Substitutions in a nanobody designed against a bacterial PIN-domain protein

The target is a putative bacterial nuclease with a PIN domain, with the sequence: MKLLLDQNLSRRLLPVLEEAFPGSRHVVQLGMEQASDIAIWEYAAANDFVIATRDRDFLERSVLLGHPPKILQIRLGNCGVQAVADLLLRHRVVLGEFGVDPDKAYLLLP

The starting nanobody, numbered sequentially along its chain, is: QVQLVESGGGLVQAGGSLRLSCAASGRTFSINSMGWFRQAPGKERESVAAISRDGDPLHYADSVKGRFTISRDNSKNTVYLQMNSLKPEDTAVYYCAAAALIDLRYDEYEVYWGQGTQVTVSS

All structures and outcomes here reflect a prediction model's view of the interface, and none is a laboratory measurement.

The first trial changes Asn32 to Arg in CDR1 of the binder, and predicted affinity rises. Asn32 only grazes the target's Glu60, whereas the longer, positively charged arginine lies against this helix residue and forms a salt bridge with it, the likely source of the gain. Binder Ser33 also gains a hydrogen bond to the Glu60 backbone, and binder Ala99 meets target Val63. This becomes the best design so far.

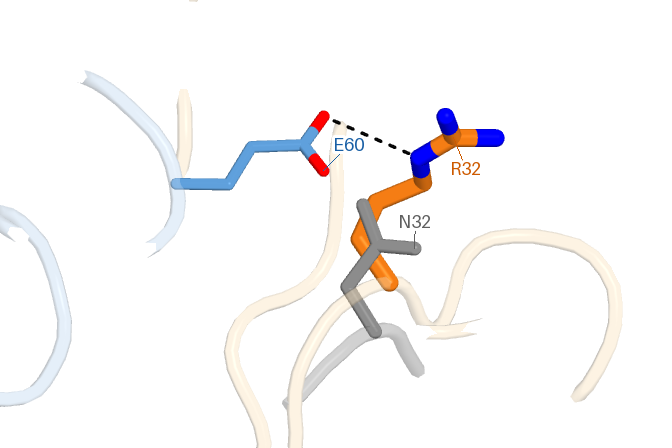
Asn32 to Arg beside Glu60, with the old side chain in gray, the new one in orange and the target in blue. Each close-up shows one of several predicted models, with close polar atoms joined by dashes; the text counts only contacts that most of the models share.

Trial 2 combines Arg32 to His in CDR1 with Ala98 to Thr and Tyr106 to Phe in CDR3. The variant ranks lower and is dropped. Histidine, shorter and mostly uncharged, still touches target Glu60 but makes no salt bridge, and the hydrogen bond from binder Ser33 disappears. The other two positions remain marginal to the interface. The lost charge pair is a plausible cause, though this trial does not isolate it.

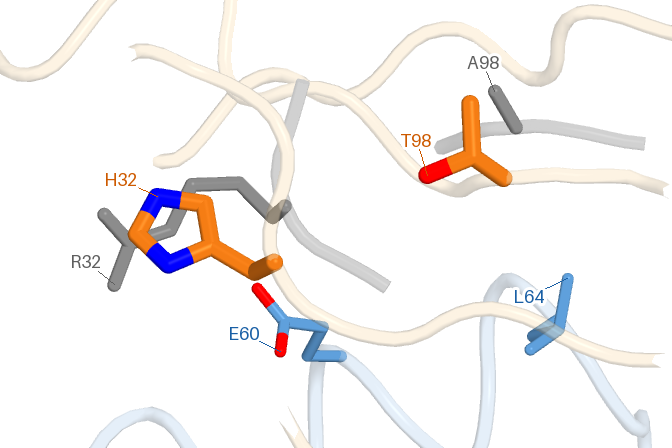
Arg32 to His and Ala98 to Thr, with target Glu60 and Leu64.

In trial 3, Arg105 to Tyr in CDR3 leaves predicted affinity about the same. Both residues make a backbone hydrogen bond with target Arg75, which may explain why the side chain matters little. Arg105 stays.

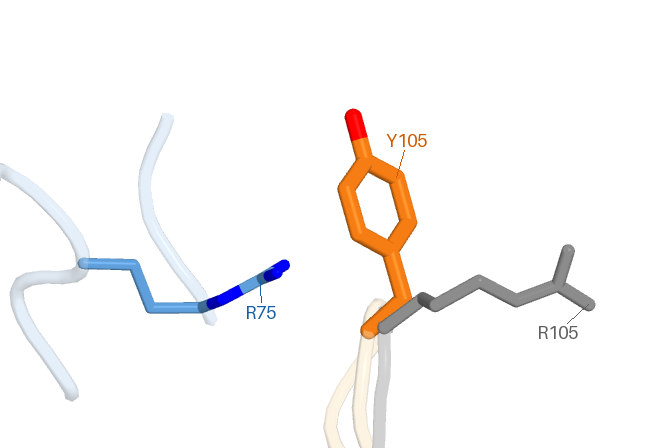
Arg105 to Tyr, with target Arg75.

Trial 4 tests Arg32 to Phe, which gives a poorer predicted binder. Phenylalanine has no charge to offer target Glu60 and makes no lasting contact with the target. The interface rearranges: binder Arg53 pairs with Glu60 and binder Leu101 meets target Arg56 and Leu59, but the Ser33 hydrogen bond is lost, as are the salt bridges from binder Asp107 to target Arg56 and Arg75. The new contacts apparently fail to compensate, and Arg32 is retained.

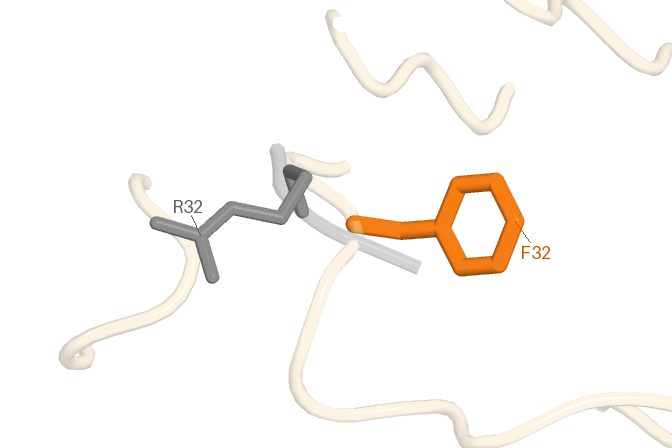
Arg32 to Phe, with the old binder laid onto the new pose and no target residue near enough to draw.

Trial 5 pairs Ser33 to Ile in CDR1 with Leu104 to Tyr in CDR3, and the predicted effect is positive. Isoleucine gives up serine's hydrogen bond but rests against target Glu60, Arg61 and Leu64, where a branched hydrocarbon can cover both the leucine and the nonpolar stems of the charged residues. Position 104 goes from brushing target Arg56 to making a backbone hydrogen bond with it. Either change could be responsible, and both are carried forward.

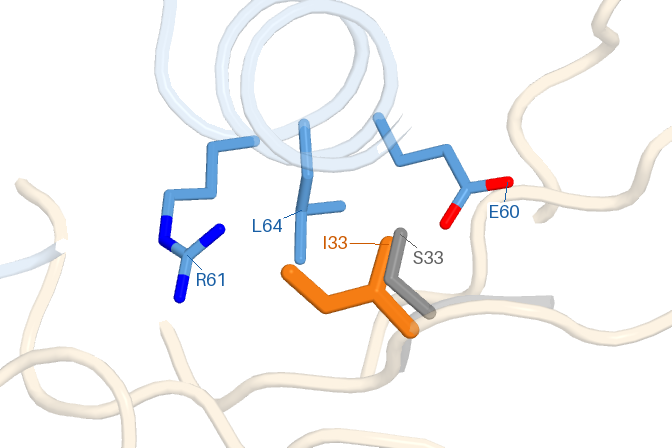
Ser33 to Ile, with target Glu60, Arg61 and Leu64.

With Asp107 to Gly in CDR3, trial 6, predicted affinity falls sharply. Aspartate forms salt bridges with target Arg56 and Arg75 and contacts Leu59, while glycine only skims Arg75 and Leu108. Binder Tyr104 now leans on Arg56 but loses its backbone hydrogen bond. Removing the side chain probably leaves this site unfilled and may loosen the loop. The substitution is discarded.

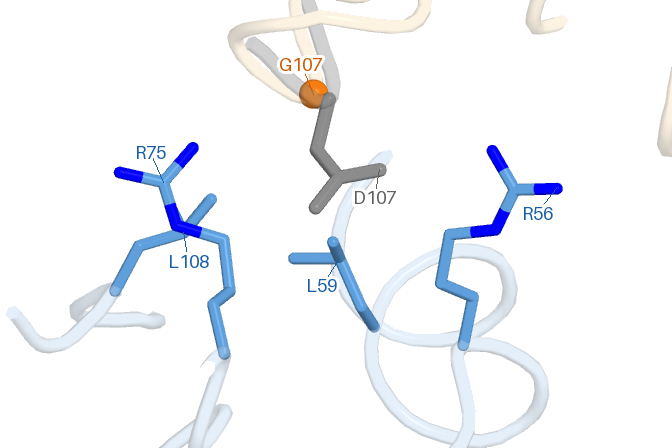
Asp107 to Gly, with target Arg56, Leu59, Arg75 and Leu108.

Trial 7 changes the neighboring Glu108 to Leu in CDR3, and the ranking is essentially unchanged. Neither side chain keeps in contact with the target, so exchanging a charge for a hydrophobic group seems to matter little here. Glu108 remains.

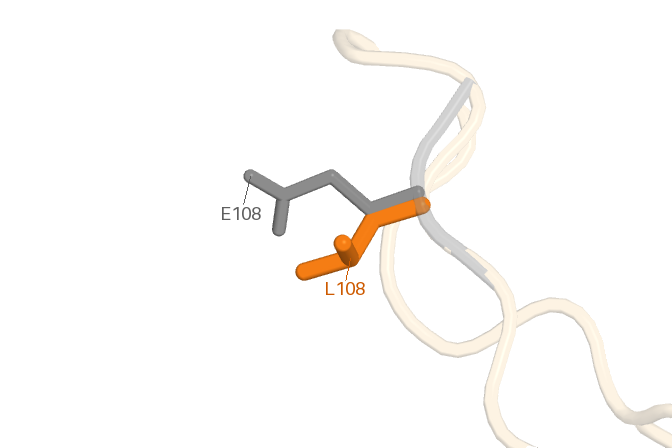
Glu108 to Leu, with no target residue close enough to be drawn.

Trial 8 introduces Ser30 to Asn in CDR1 along with Asp103 to Ser and Asp107 to Gly in CDR3. The result is inferior by the score and is set aside. Positions 30 and 103 stay clear of the target before and after. Gly107 again forfeits both salt bridges and the Leu59 contact, and binder Tyr104 again loses its hydrogen bond. Given trial 6, the glycine is the likely cause, though the contacts do not explain why this drop is smaller.

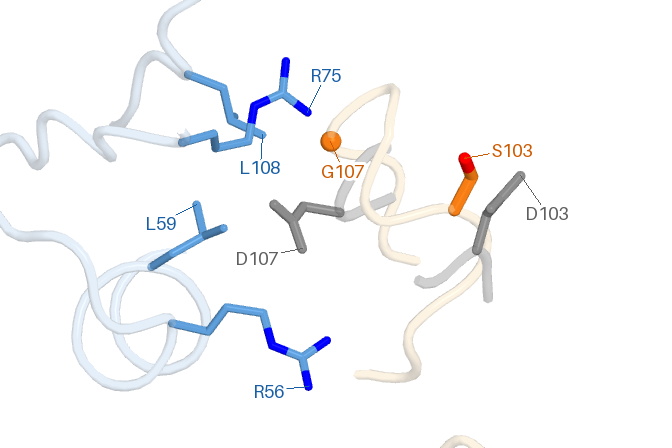
Asp107 to Gly and Asp103 to Ser, with target Arg56, Leu59, Arg75 and Leu108.

In trial 9, Leu58 to Glu in CDR2 accompanies Ala97 to Val and Tyr104 to Gln in CDR3, and the predicted effect is neutral. Glu58 keeps leucine's contact with target Arg61 and adds a salt bridge and a backbone hydrogen bond, while Val97 sits more closely against target Leu64. Gln104 loses the backbone hydrogen bond to target Arg56, although binder Tyr109 gains a hydrogen bond to that residue. Binder Phe37 shifts from Leu64 to Leu65. Gains and losses may cancel, and none of the substitutions is kept.

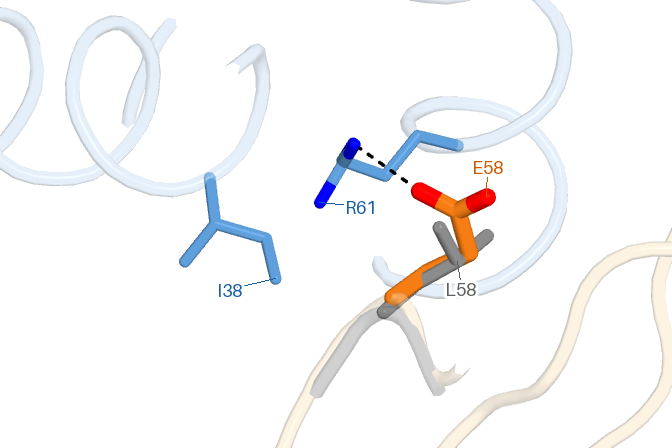
Leu58 to Glu, with target Ile38 and Arg61.

Trial 10 makes Pro57 to Ser and Leu58 to Gly in CDR2, together with Asp107 to Leu in CDR3. This design is a better predicted binder. Leu107 cannot form aspartate's salt bridges, but it nestles among target Leu59, Leu108, Arg56 and Arg75, suggesting that nonpolar bulk can serve this site in place of charge. Ser57, like the proline, only grazes target Ile38, and Gly58 gives up the Arg61 contact. Binder Ala50 reaches target Leu65, and Tyr104 loses its backbone hydrogen bond. The individual contributions are unresolved, and all three substitutions enter the best design so far.

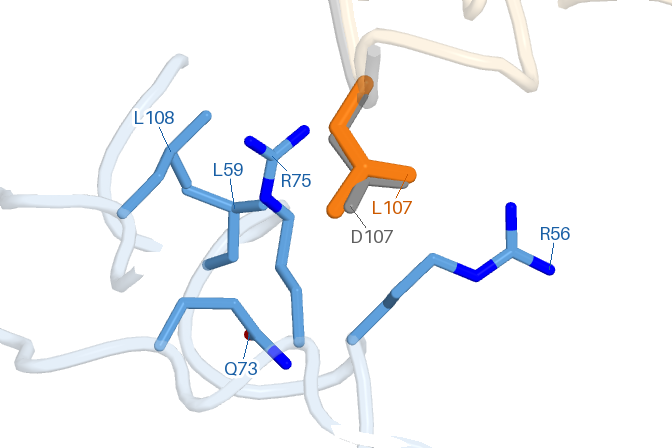
Asp107 to Leu, with target Arg56, Leu59, Gln73, Arg75 and Leu108.

Trial 11 combines Met34 to Phe in CDR1, His59 to Ile in CDR2 and Tyr104 to Asn in CDR3, with no clear change in predicted affinity. Position 34 stays at the fringe of target Leu64. Ile59 preserves histidine's contacts with target Ile38 and Trp41 but not with Leu65, while Asn104 turns a faint contact with target Arg56 into a hydrogen bond. These differences may offset each other, and the set is not adopted.

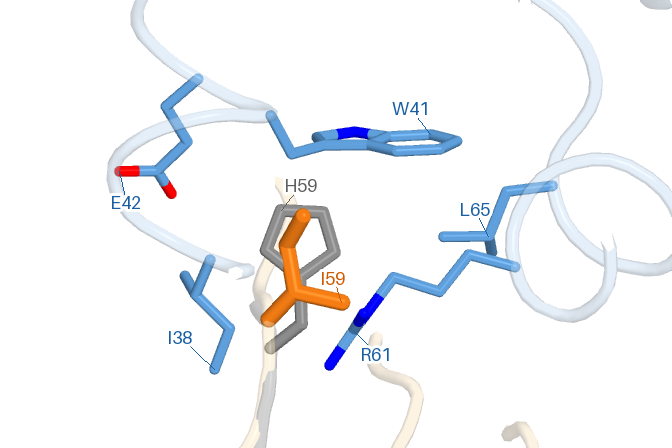
His59 to Ile, with target Ile38, Trp41, Glu42, Arg61 and Leu65.

Ala50 to Asp in CDR2, trial 12, ranks level with the best design so far. The aspartate trades alanine's contact with target Leu65 for a salt bridge with Arg61. Binder Phe37 picks up Leu65 and His59 meets target Glu42, while Ala99 loses Val63. The cost of stripping water from a charge near a nonpolar surface may cancel the benefit of the pairing. Ala50 is retained.

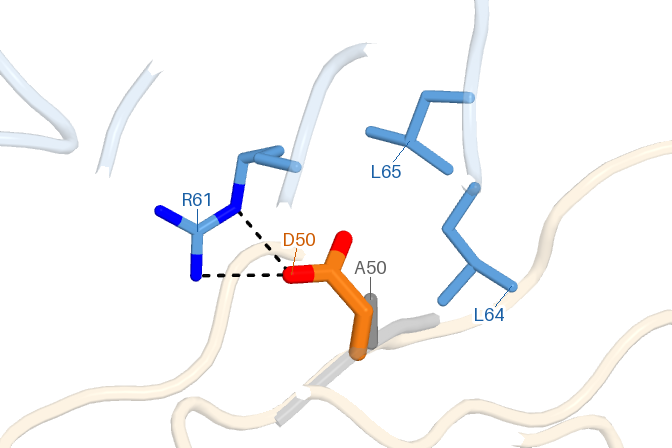
Ala50 to Asp, with target Arg61, Leu64 and Leu65.

Trial 13 changes Tyr109 to Ile in CDR3, and the predicted effect is strongly negative. Isoleucine touches the same target residues, Leu59, Glu60 and Val63, but has no hydroxyl for the hydrogen bond to Glu60. The salt bridge between binder Lys65 and target Glu42 and the contact between Ala99 and Val63 also disappear, despite gains at binder Leu107 and Val111. Hydrophobic contact alone seems insufficient here, and the variant is rejected.

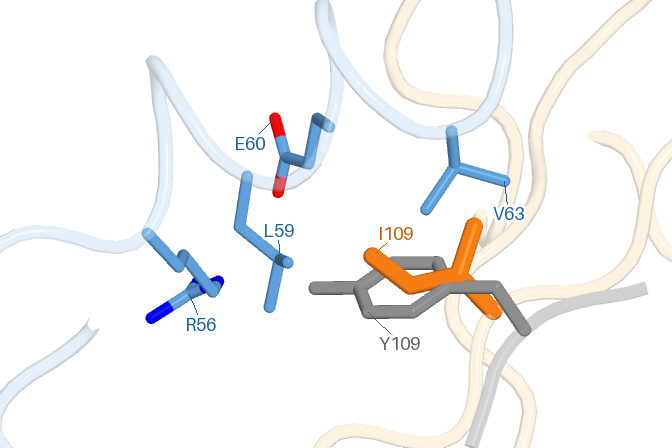
Tyr109 to Ile, with target Arg56, Leu59, Glu60 and Val63.

In trial 14, Tyr109 to Gly ranks far lower. Glycine loses both the hydrogen bond and the close contacts of the ring. Binder Tyr104 now meets target Leu59 and Gln73, but Leu107 comes away from Arg56 and Arg75. Together with trial 13, this suggests that the tyrosine's ring and hydroxyl help seat CDR3 on the target. Tyr109 stays.

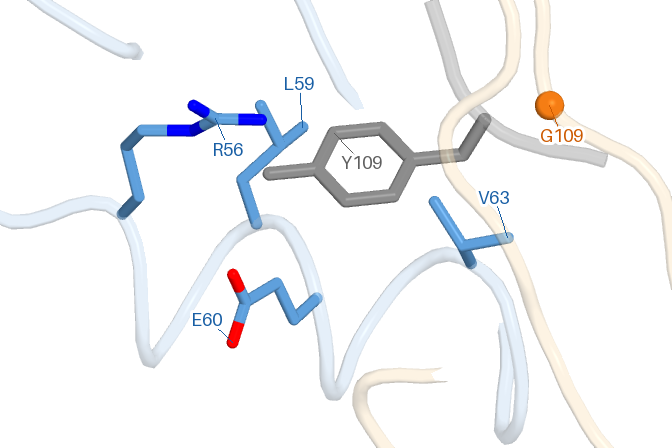
Tyr109 to Gly, with target Arg56, Leu59, Glu60 and Val63.

Trial 15 pairs Tyr104 to Phe with Arg105 to Leu in CDR3, and the variant is comparable by the score. Phe104 lies closer against target Arg56 than the tyrosine does, while position 105 has only a glancing contact with target Arg75 either way. Both positions appear tolerant, in line with trials 3, 9 and 11. Neither substitution is carried forward.

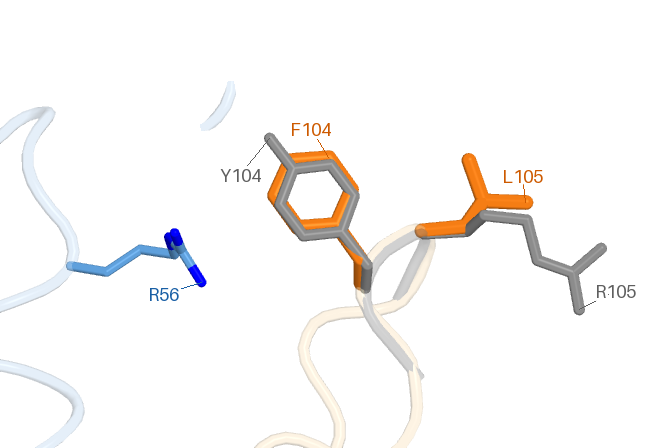
Tyr104 to Phe and Arg105 to Leu, with target Arg56.

Trial 16 tests Arg32 to Tyr in CDR1, and predicted affinity falls steeply. Like phenylalanine, tyrosine loses the salt bridge to target Glu60 and finds no stable contact. Binder Arg53 pairs with target Glu60 and Asp57 but comes close to the like charge of Arg56. Meanwhile, binder Leu107 loses Arg56 and Leu59, and Ala99 loses Val63. Arg32 is kept, and its pairing with Glu60 may help hold the wider interface in place.

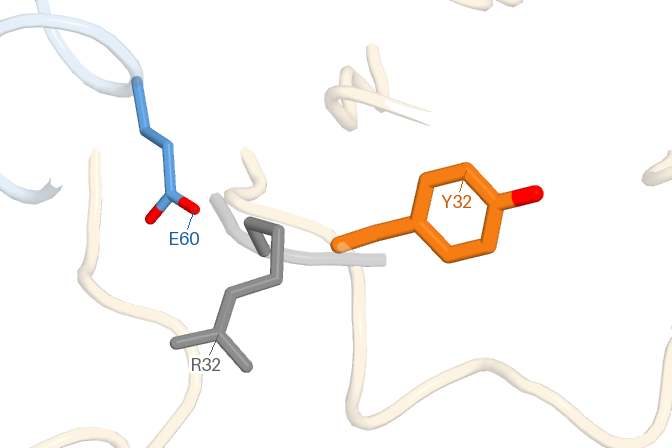
Arg32 to Tyr, with target Glu60.

Trial 17 brings together Arg53 to Ser and Gly58 to Leu in CDR2 and Leu107 to Gly in CDR3. It yields a poorer predicted binder and is dropped. Position 53 is out of contact in both designs, and Leu58 gains a backbone hydrogen bond with target Arg61. Gly107 keeps only faint contact with target Arg56 and Leu108, while binder Ile33 loses Arg61 and Ala50 loses Leu65. Emptying position 107 is the likeliest cause, as in trials 6 and 8, though it is not isolated here.

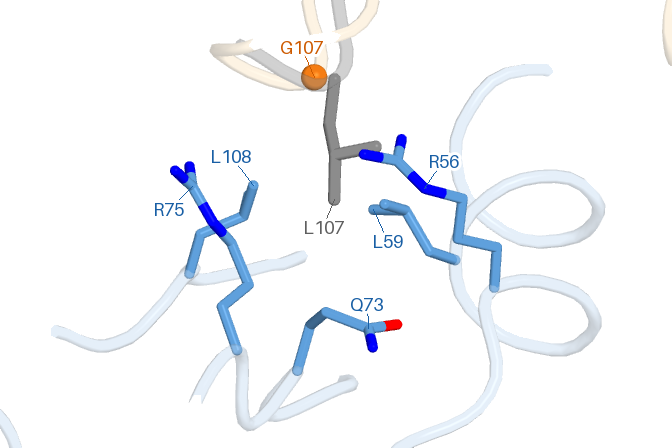
Leu107 to Gly, with target Arg56, Leu59, Gln73, Arg75 and Leu108.

In trial 18, Gly35 to Leu in CDR1 is markedly inferior by the score. Glycine hardly reaches target Leu64, whereas leucine presses against Leu64 and Leu65. Binder Ala99 and Val111 also meet Leu64, and Ala50 loses Leu65. The added contacts do not explain the decline; the larger side chain may crowd the interface or strain the nanobody's fold. Gly35 is retained.

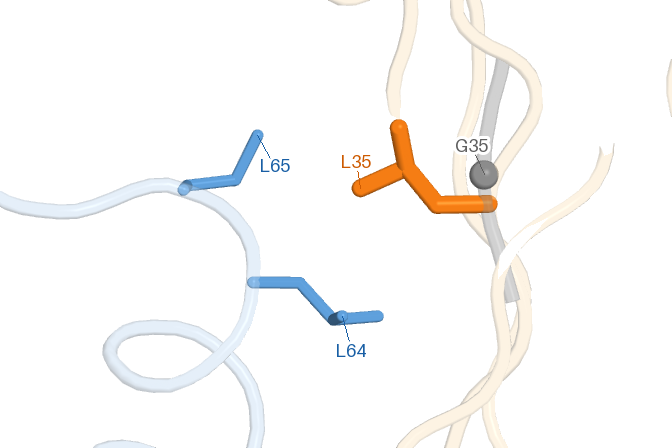
Gly35 to Leu, with target Leu64 and Leu65.

The best design overall comes from trial 10 and carries Asn32 to Arg, Ser33 to Ile, Pro57 to Ser, Leu58 to Gly, Tyr in place of Leu104, and Asp107 to Leu. It ranks far higher than the start, and its interface is predicted with confidence.

Its sequence is: QVQLVESGGGLVQAGGSLRLSCAASGRTFSIRIMGWFRQAPGKERESVAAISRDGDSGHYADSVKGRFTISRDNSKNTVYLQMNSLKPEDTAVYYCAAAALIDYRYLEYEVYWGQGTQVTVSS

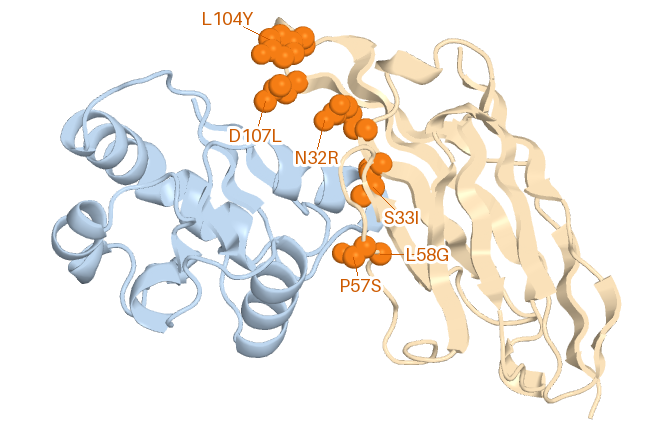
The final complex, with the target in pale blue, the binder in pale orange and the side chains that differ from the start as orange spheres.

For this target, the predictions favor a binder that engages Glu60 through both a long positive side chain, Arg32, and a hydrogen-bonding aromatic one, Tyr109, which also covers target Leu59 and Val63. They favor a substantial side chain at binder position 107, among target Arg56, Leu59, Arg75 and Leu108. Aspartate serves there, and leucine is present in the best design. Nonpolar contacts cover the nearby helix, with binder Ile33 and Phe37 against target Leu64, Ala50 against Leu65 and Ala99 against Val63. Binder His59 rests on target Ile38, Trp41 and Leu65, and framework Lys65 pairs with target Glu42.

The predictions disfavor aromatic residues at binder position 32, glycine at 107, isoleucine or glycine at 109, and leucine's bulk at 35. Positions 104, 105 and 108 appear tolerant, and the variants that add a salt bridge to target Arg61 bring no net predicted gain.